Nanobody replacements against a CBS domain-containing protein

The target was a CBS domain-containing protein from Bacillaceae, possibly a single domain of the full protein. Its site comprised two strands rich in hydrophobic residues, together with nearby loops and helices. All structures and binding outcomes were computational predictions, not measurements.

Target sequence: MQAQDMMMHDVHRVNHTDSIRTVLAKLIHEEISGMPVTDQSGNIVAYISEEDIMRYIGKHKDFFVDSLYTVAVIPGDRHPFDERIEEVLDLNVMELADDSVLTASVETAGEEVAALLGKDEVKKLPVEKDGRLVGIISRGDVIRHIFHSKL

Starting nanobody: QVKLEESGGGSVQTGGSLRLTCAASGRTSSINVMGWFRQAPGKEREFVSGIVWLGGNAGYADSVKGRFTISRDNAKNTVDLQMNSLKPEDTAIYYCAAVDTDRPRLTISSFNYWGQGTQVTVSS

Predicted structure:
């Protein structure tokens, strides 16, 4: 049993040149929480999610750097919330997307797919063949595929 | 893992300018703060400047405030330090550093990722 046996083939995605405005329009219209980002050739280069957007627009705390005899302050937010909302729309997707996205190959064993999706931070697992996006797997996909016939 | 590489170091005379660049690669989405430290011969490594990865606000040590400007390009995963009005006291090895913790109080030990350093020399 391999990733290609469990994956959904109809994968929503955005191009690495797209804006967050395009991302949000698609997340809202398709009612999904995230999707892969690809280059012009269809290679997976990142993953963009609602969580990444929330991290940008949410309140950012100040950081305080202790140095010898002094404390330097790195302020968290330059602009108020309403301005951060307007700012995010014009960003390129690669400014927010997770470029260290975990993926599976089409040949990845089902038990390894389950191990990856068992991590809290992994909501969806993009599937690649020779680097190109060919599918996506959810925890629900794995559960249905493995357990449906055993119940 | 995050990997950091500095560039742009060199020698200038007092009053001159240099621009340092730090390129980040690997799991860069985990970075919360990125910045610069420096270490002069015989001295302890000290904070110079830092920037919040998302949101882009910057902080500076008092000794460089008004002369140095830190900026970021998240699409290229780079941070630049523009150093103007350089003084002999700015002579040091400059290190790029990053932290992936969300704790608001940072010390030098909080910075888990370090570059190899680039030499800046300011002659009188």
């Amino acid at each position: 049993m391999q990733a290609q046996d469990m994956m959904m083939h109809d994968v929503h995605r955005v191009n690495h040149t797209d804006s967050i405005r395009t991302v949000l329009a698609k997340l809202i219209h398709e009612e999904i929480s995230g999707m892969p980002v690809t280059d012009q050739s269809g290679n997976i280069v990142a993953y963009i999610s609602e969580e990444d957007i929330m991290r940008y627009i949410g309140k950012h705390k100040d950081f305080f750097v202790d140095s010898l005899y002094t404390v330097a302050v790195i302020p968290g937010d330059r602009h108020p919330f309403d301005e951060r909302i307007e700012e995010v729309l014009d960003l390129n997707v690669m400014e927010l997307a997770d470029d260290s996205v975990l993926t599976a190959s089409v040949e990845t064993a089902g038990e390894e797919v389950a191990a990856l999706l068992g991590k809290d931070e992994v909501k969806k697992l993009p599937v690649e063949k020779d680097g190109r996006l060919v599918g996506i797997i959810s925890r629900g996909d794995v559960i249905r595929h493995i357990f449906h016939s055993k119940l | 893992q995050v990997k950091l590489e500095e560039s742009g170091g060199g020698s200038v005379q007092t009053g001159g300018s240099l621009r340092l660049t730090c390129a980040a690669s690997g799991r860069t989405s985990s970075i919360n703060v990125m910045g610069w430290f420096r270490q002069a011969p015989g001295k302890e490594r000290e904070f110079v400047s830092g920037i919040v990865w998302l949101g882009g606000n910057a902080g500076y040590a008092d000794s460089v405030k008004g002369r140095f400007t830190i900026s970021r390009d998240n699409a290229k995963n780079t941070v630049d330090l523009q150093m103007n009005s350089l003084k002999p006291e700015d002579t040091a090895i400059y290190y790029c550093a990053a932290v992936d913790t969300d704790r608001p109080r940072l010390t030098i030990s909080s910075f888990n990722y370090w570059g190899q350093g680039t030499q800046v020399t300011v002659s009188s």

Residues were numbered sequentially along each chain, without an antibody numbering scheme. In the starting model, binder Val33, Val52 and Leu106 lay against target Phe63, while framework Phe47 rested on target Val65 and Ala72. The binder's CDR3 loop formed backbone hydrogen bonds with target Phe64 and Asp66. Each candidate carried replacements in the binder and was compared with the best design so far, which remained in place unless a gain was predicted.

The first candidate, p.Thr28Ser in CDR1, left predicted binding unchanged. Both side chains only grazed target Asp99, so the methyl group of threonine probably contributed little. A new hydrogen bond between binder Asn74 and target Glu95 brought no evident benefit.

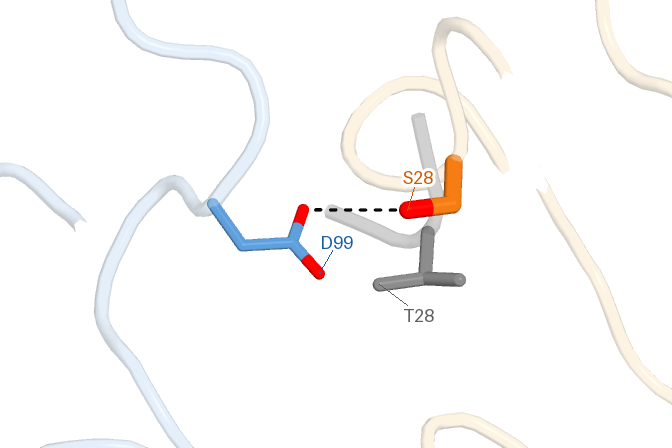
Binder p.Thr28Ser near target Asp99, with the old side chain in gray, the new one in orange and target residues in blue. In every panel, a dashed line is a polar contact in that particular model; the text goes by what most predictions agree on, which may be fewer bonds.

Combining p.Gly56His in CDR2 with p.Asp102Ala in CDR3 also had no clear effect on computed binding. Gly56 had brushed target Arg78, whereas histidine found no stable partner. Ala102 kept the aspartate's marginal contact with target Phe63 but not that with Lys61.

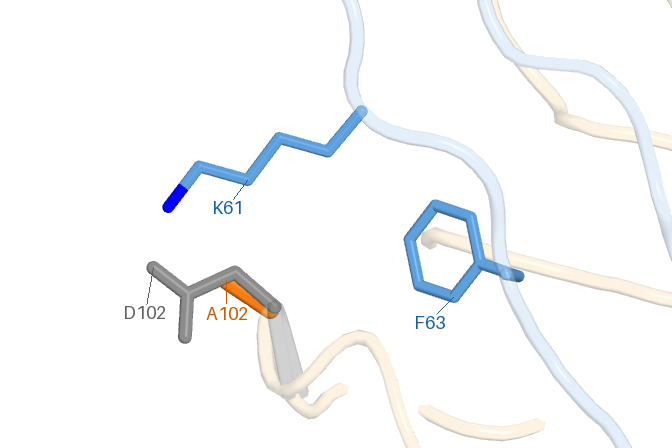
Binder p.Asp102Ala with target Lys61 and Phe63.

The pair p.Asn57Gln in CDR2 and p.Arg105Tyr in CDR3 gave a predicted gain and became the best design so far. The longer Gln57 lost the hydrogen bond to target Arg78 but lay along Pro75, Gly76 and Arg78. At position 105, a salt bridge with target Asp66 gave way to tyrosine resting on Phe64. Added packing may have outweighed the lost polar bonds, although neither replacement was tested alone.

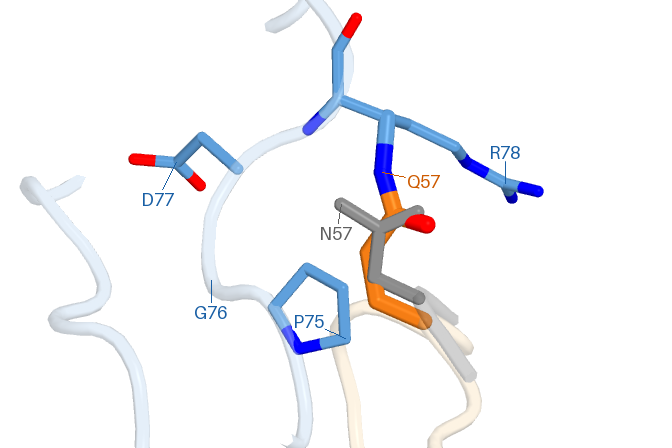
Binder p.Asn57Gln with target Pro75, Gly76, Asp77 and Arg78.

With p.Leu54Ile in CDR2, predicted binding stayed level. Leucine had leaned on target Arg55, and isoleucine leaned on the adjacent Tyr56 instead, apparently an even exchange between side chains of the same size.

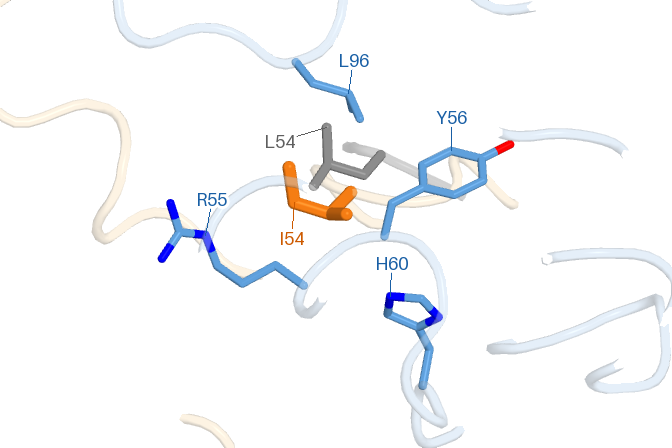
Binder p.Leu54Ile with target Arg55, Tyr56, His60 and Leu96.

The CDR2 replacement p.Gly59Asp was predicted to impair binding. Glycine had sat at the edge of target Val73, Ile74 and Pro75, a nonpolar stretch that could plausibly disfavor a larger, charged residue. The candidate could not be placed reliably on the target, so this remained an inference.

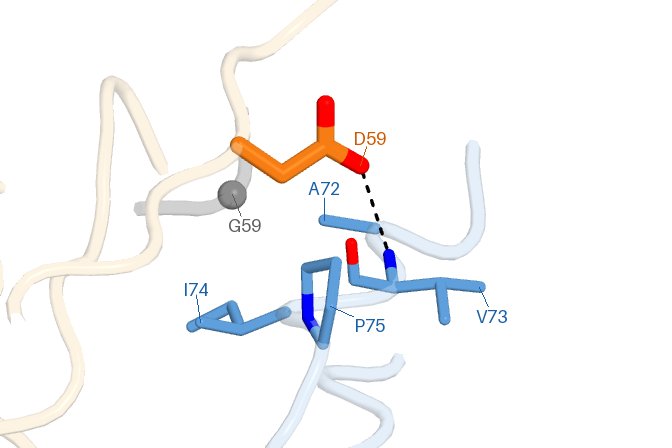
Binder p.Gly59Asp with target Ala72, Val73, Ile74 and Pro75.

Computed binding went down with p.Val33Thr in CDR1 plus p.Leu106Val in CDR3. Both original residues had contacted target Phe63, and Leu106 also met Val65. The pair made one side chain more polar and the other shorter, perhaps weakening this hydrophobic cluster, but no dependable model of the complex emerged to show which mattered.

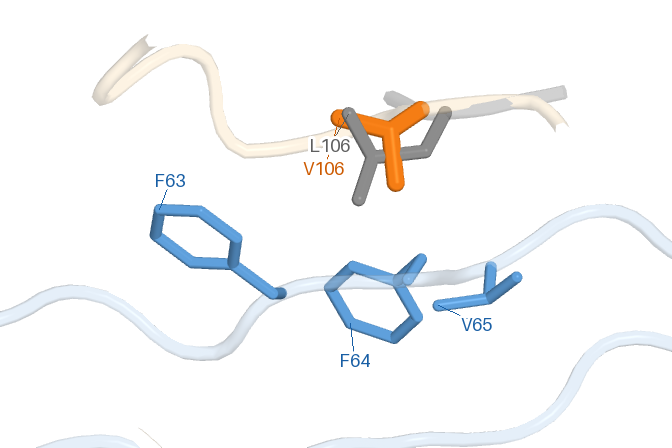
Binder p.Leu106Val with target Phe63, Phe64 and Val65.

The candidate carrying p.Val52Gln in CDR2 was predicted to bind better and was carried forward. Like valine, glutamine lay against target Phe63, but it also hydrogen-bonded to the backbone of Lys61, Ile74 and Pro75. Its amide can both donate and accept hydrogen bonds, and its length probably brought exposed main-chain groups within reach.

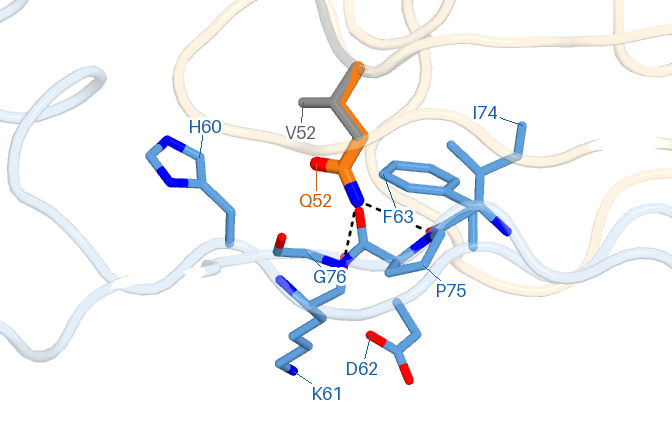
Binder p.Val52Gln with target Lys61, Phe63, Ile74, Pro75 and neighboring residues.

Together, p.Ser29Gln in CDR1 and p.Gly50Ile in CDR2 produced a large predicted loss. Ser29 had made a backbone hydrogen bond to target Arg55, and Gly50 had lightly touched Ile74. Both replacements added bulk and may have crowded the interface or disturbed the nanobody's shape. The resulting binding arrangement was too uncertain to assign a cause.

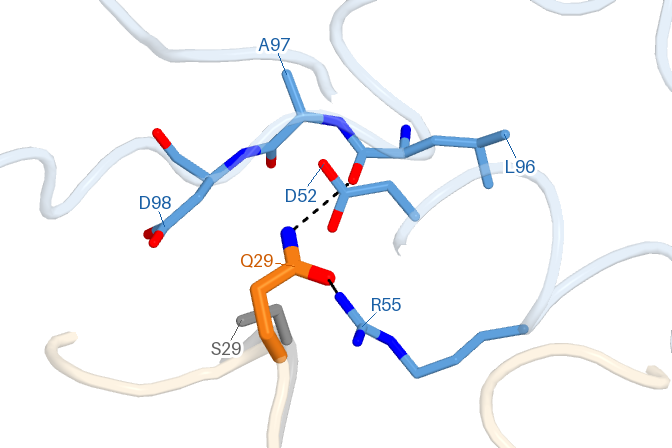
Binder p.Ser29Gln with target Asp52, Arg55, Leu96, Ala97 and Asp98.

The CDR1 replacement p.Val33Ile made no appreciable difference to predicted binding. Isoleucine preserved the contact with target Phe63 and extended to Ile74, suggesting room for a slightly larger hydrophobic residue but no need for one.

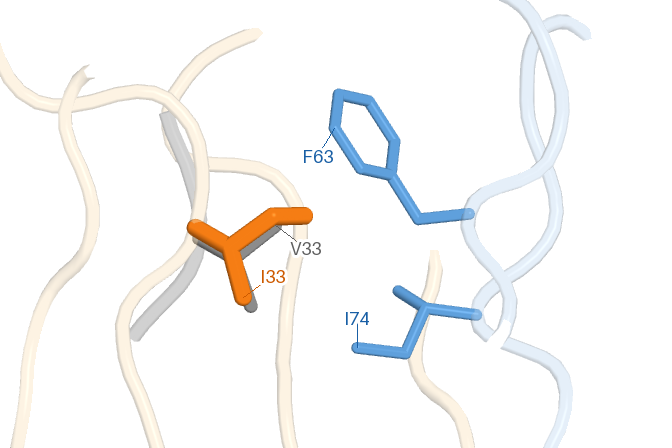
Binder p.Val33Ile with target Phe63 and Ile74.

For p.Pro104Trp in CDR3, computed binding held steady. Tryptophan kept the main-chain hydrogen bond with target Phe64 and added packing against Lys61 and Phe64, while binder Tyr105 gained packing and a hydrogen bond with target Asp66. The contacts did not explain why these additions brought no advantage.

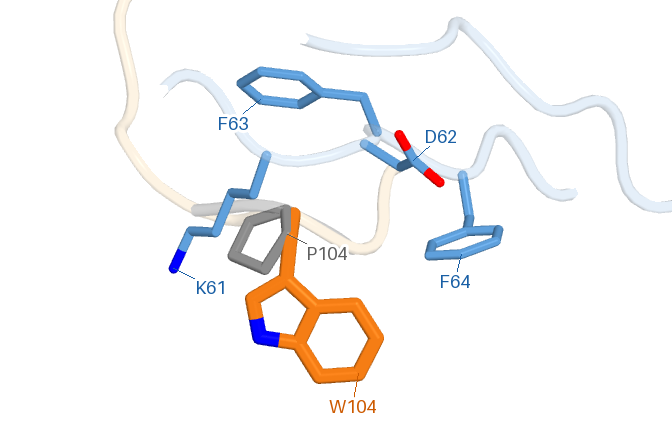
Binder p.Pro104Trp with target Lys61, Asp62, Phe63 and Phe64.

On its own, p.Leu106Val was neutral for predicted binding. Valine retained the contacts with target Phe63 and Val65 and the backbone pairing with Phe64 and Asp66, and binder Tyr105 settled against Asp66. This pointed to p.Val33Thr, or the combination, as the source of the earlier loss, although the binder had since acquired Gln52.

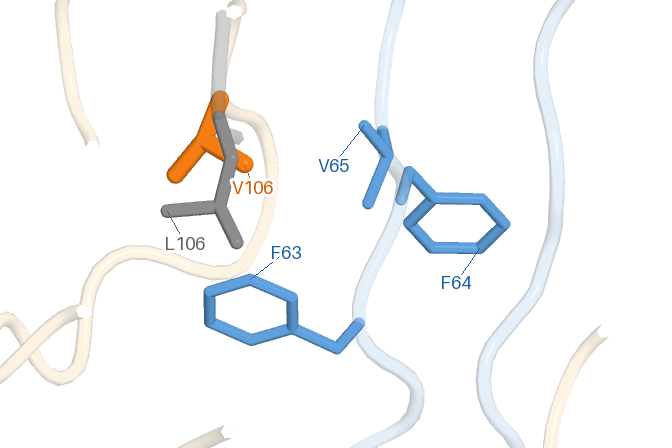
Binder p.Leu106Val with target Phe63, Phe64 and Val65.

Predicted binding was weaker with p.Phe111Lys in CDR3. Phenylalanine had only skimmed target Val65, and lysine made no lasting contact. Binder Phe47 also lost a backbone hydrogen bond to target Ser67. The aromatic ring may therefore have acted indirectly, supporting CDR3 and the adjoining framework in a way that a flexible, charged side chain could not.

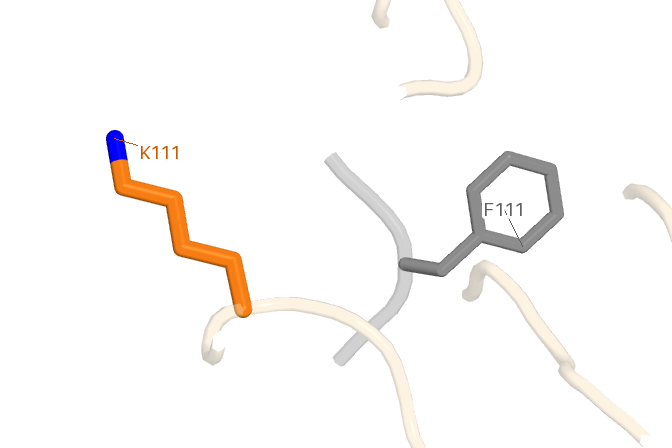
Binder p.Phe111Lys, with the old binder laid onto the new pose and no target residue close enough to be drawn.

Introducing p.Pro104Glu left computed binding essentially as it was. Glutamate lay against target Lys61 without forming a salt bridge, and the main-chain bond to Phe64 persisted. As with tryptophan, the backbone seemed to matter more than the side chain.

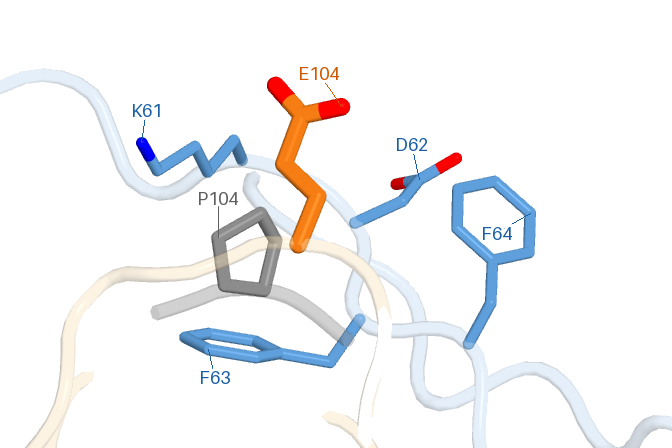
Binder p.Pro104Glu with target Lys61, Asp62, Phe63 and Phe64.

The CDR1 pair p.Ser30Asp and p.Ile31Leu yielded neither a predicted gain nor a loss. Asp30, despite its complementary charge, approached target Arg55 as loosely as serine had, and Leu31 lost the backbone hydrogen bond that isoleucine had made to it. New contacts of binder Asn32 with target Phe63 and binder Val33 with target Ile74 may have compensated.

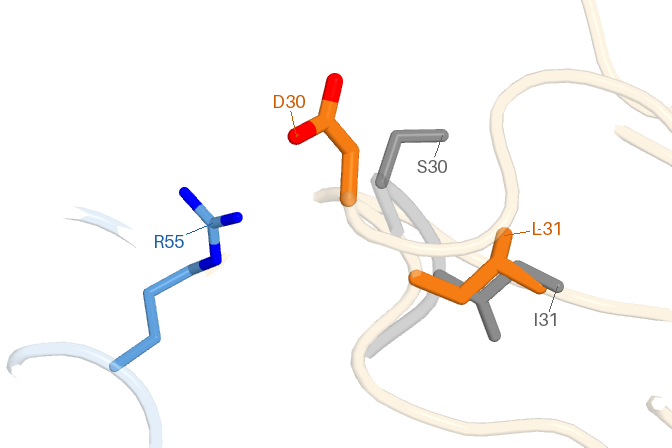
Binder p.Ser30Asp and p.Ile31Leu with target Arg55.

The candidate with p.Gln52Ile was predicted to bind worse. Isoleucine contacted target Phe63 and Ile74 but had no polar group to continue glutamine's hydrogen bonds, and a new salt bridge between binder Arg27 and target Glu121 did not offset the change. With valine and isoleucine both trailing glutamine, the amide's bonds to the target backbone were the likely source of its advantage.

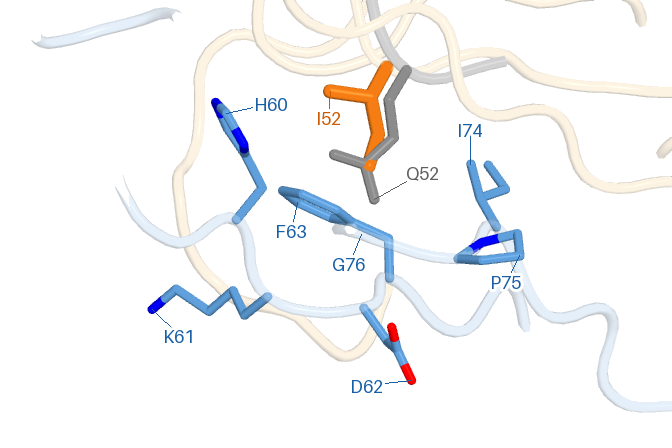
Binder p.Gln52Ile with target Lys61, Phe63, Ile74, Pro75 and neighboring residues.

Computed binding went up with p.Gly55Ile in CDR2 and p.Arg103Ser in CDR3, and both were retained. Binder Gly55 had lacked a consistent partner, whereas isoleucine reached target His60 and Gly76. Ser103, like arginine, made only glancing contact with target Phe63. The new packing was the more visible explanation, but removal of the long, charged arginine could also have contributed.

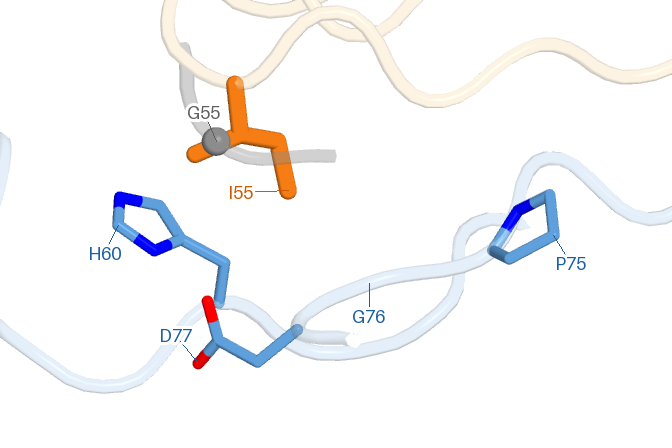
Binder p.Gly55Ile with target His60, Pro75, Gly76 and Asp77.

The CDR3 replacement p.Tyr105Asn did not noticeably shift predicted binding. The smaller asparagine gave up most of the contact with target Phe64, and binder Gln57 lost a hydrogen bond it had by then formed with the backbone of target Gly76. Neither interaction appeared essential in this design, which cautioned against crediting the earlier gain to the tyrosine ring.

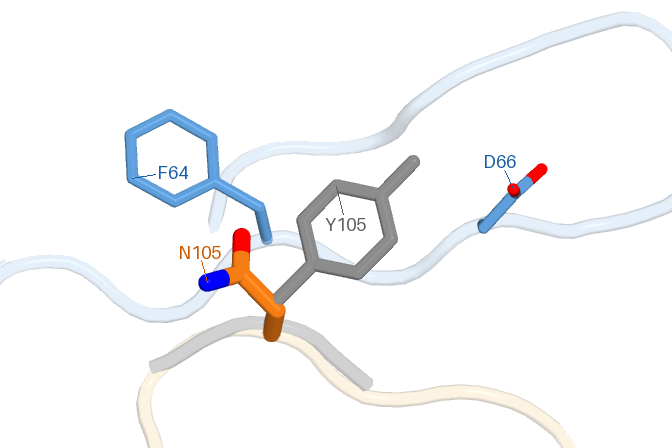
Binder p.Tyr105Asn with target Phe64 and Asp66.

With p.Pro104Ile, predicted binding was again about the same. Proline now lay against target Lys61, and isoleucine kept that contact, added Phe63 and preserved the main-chain bond to Phe64. That bond was common to every residue tried here, which may explain the position's tolerance.

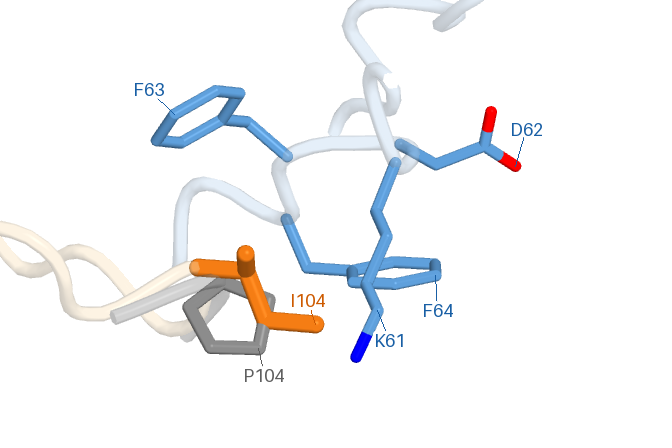
Binder p.Pro104Ile with target Lys61, Asp62, Phe63 and Phe64.

The best design overall carried p.Val52Gln, p.Gly55Ile, p.Asn57Gln, p.Arg103Ser and p.Arg105Tyr. It was predicted to bind far better than the starting nanobody, with moderate confidence in the modelled interface.

Final nanobody: QVKLEESGGGSVQTGGSLRLTCAASGRTSSINVMGWFRQAPGKEREFVSGIQWLIGQAGYADSVKGRFTISRDNAKNTVDLQMNSLKPEDTAIYYCAAVDTDSPYLTISSFNYWGQGTQVTVSS

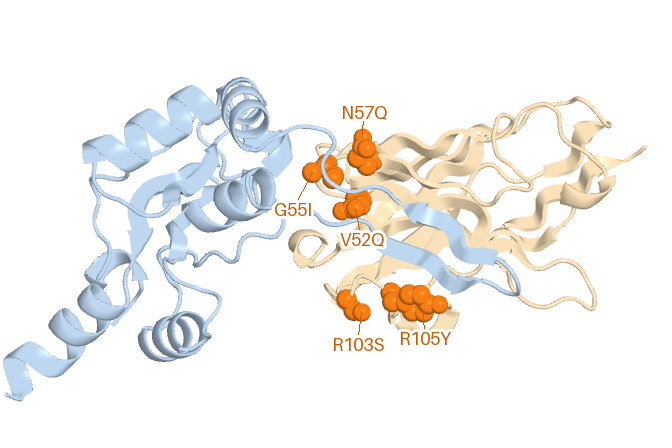
The whole final complex, with the target in pale blue, the binder in pale orange and side chains that differ from the start as orange spheres.

Overall, the predictions favored a binder that covered target Phe63, Val65, Ala72 and Ile74 with hydrophobic side chains while hydrogen-bonding to the target's backbone. Phe47, valine or isoleucine at 33, and leucine or valine at 106 supplied the cover. Binder positions 104 and 106 paired their main chain with target Phe64 and Asp66, and the side chains at 104 and 105 had considerable freedom. The clearest single preference was glutamine at 52, which combined contact with Phe63 and polar bonds to the surrounding backbone. Ile55 and Gln57 extended the interface over target His60 and the loop from Pro75 to Arg78, although each was favored only as part of a pair.

The predictions disfavored a small aliphatic residue at binder position 52, aspartate in place of Gly59 and lysine in place of Phe111. They also argued against combining Thr33 with Val106 and, most strongly, against enlarging Ser29 and Gly50 together. Extra contacts at positions 33 and 104 were tolerated but brought no predicted gain.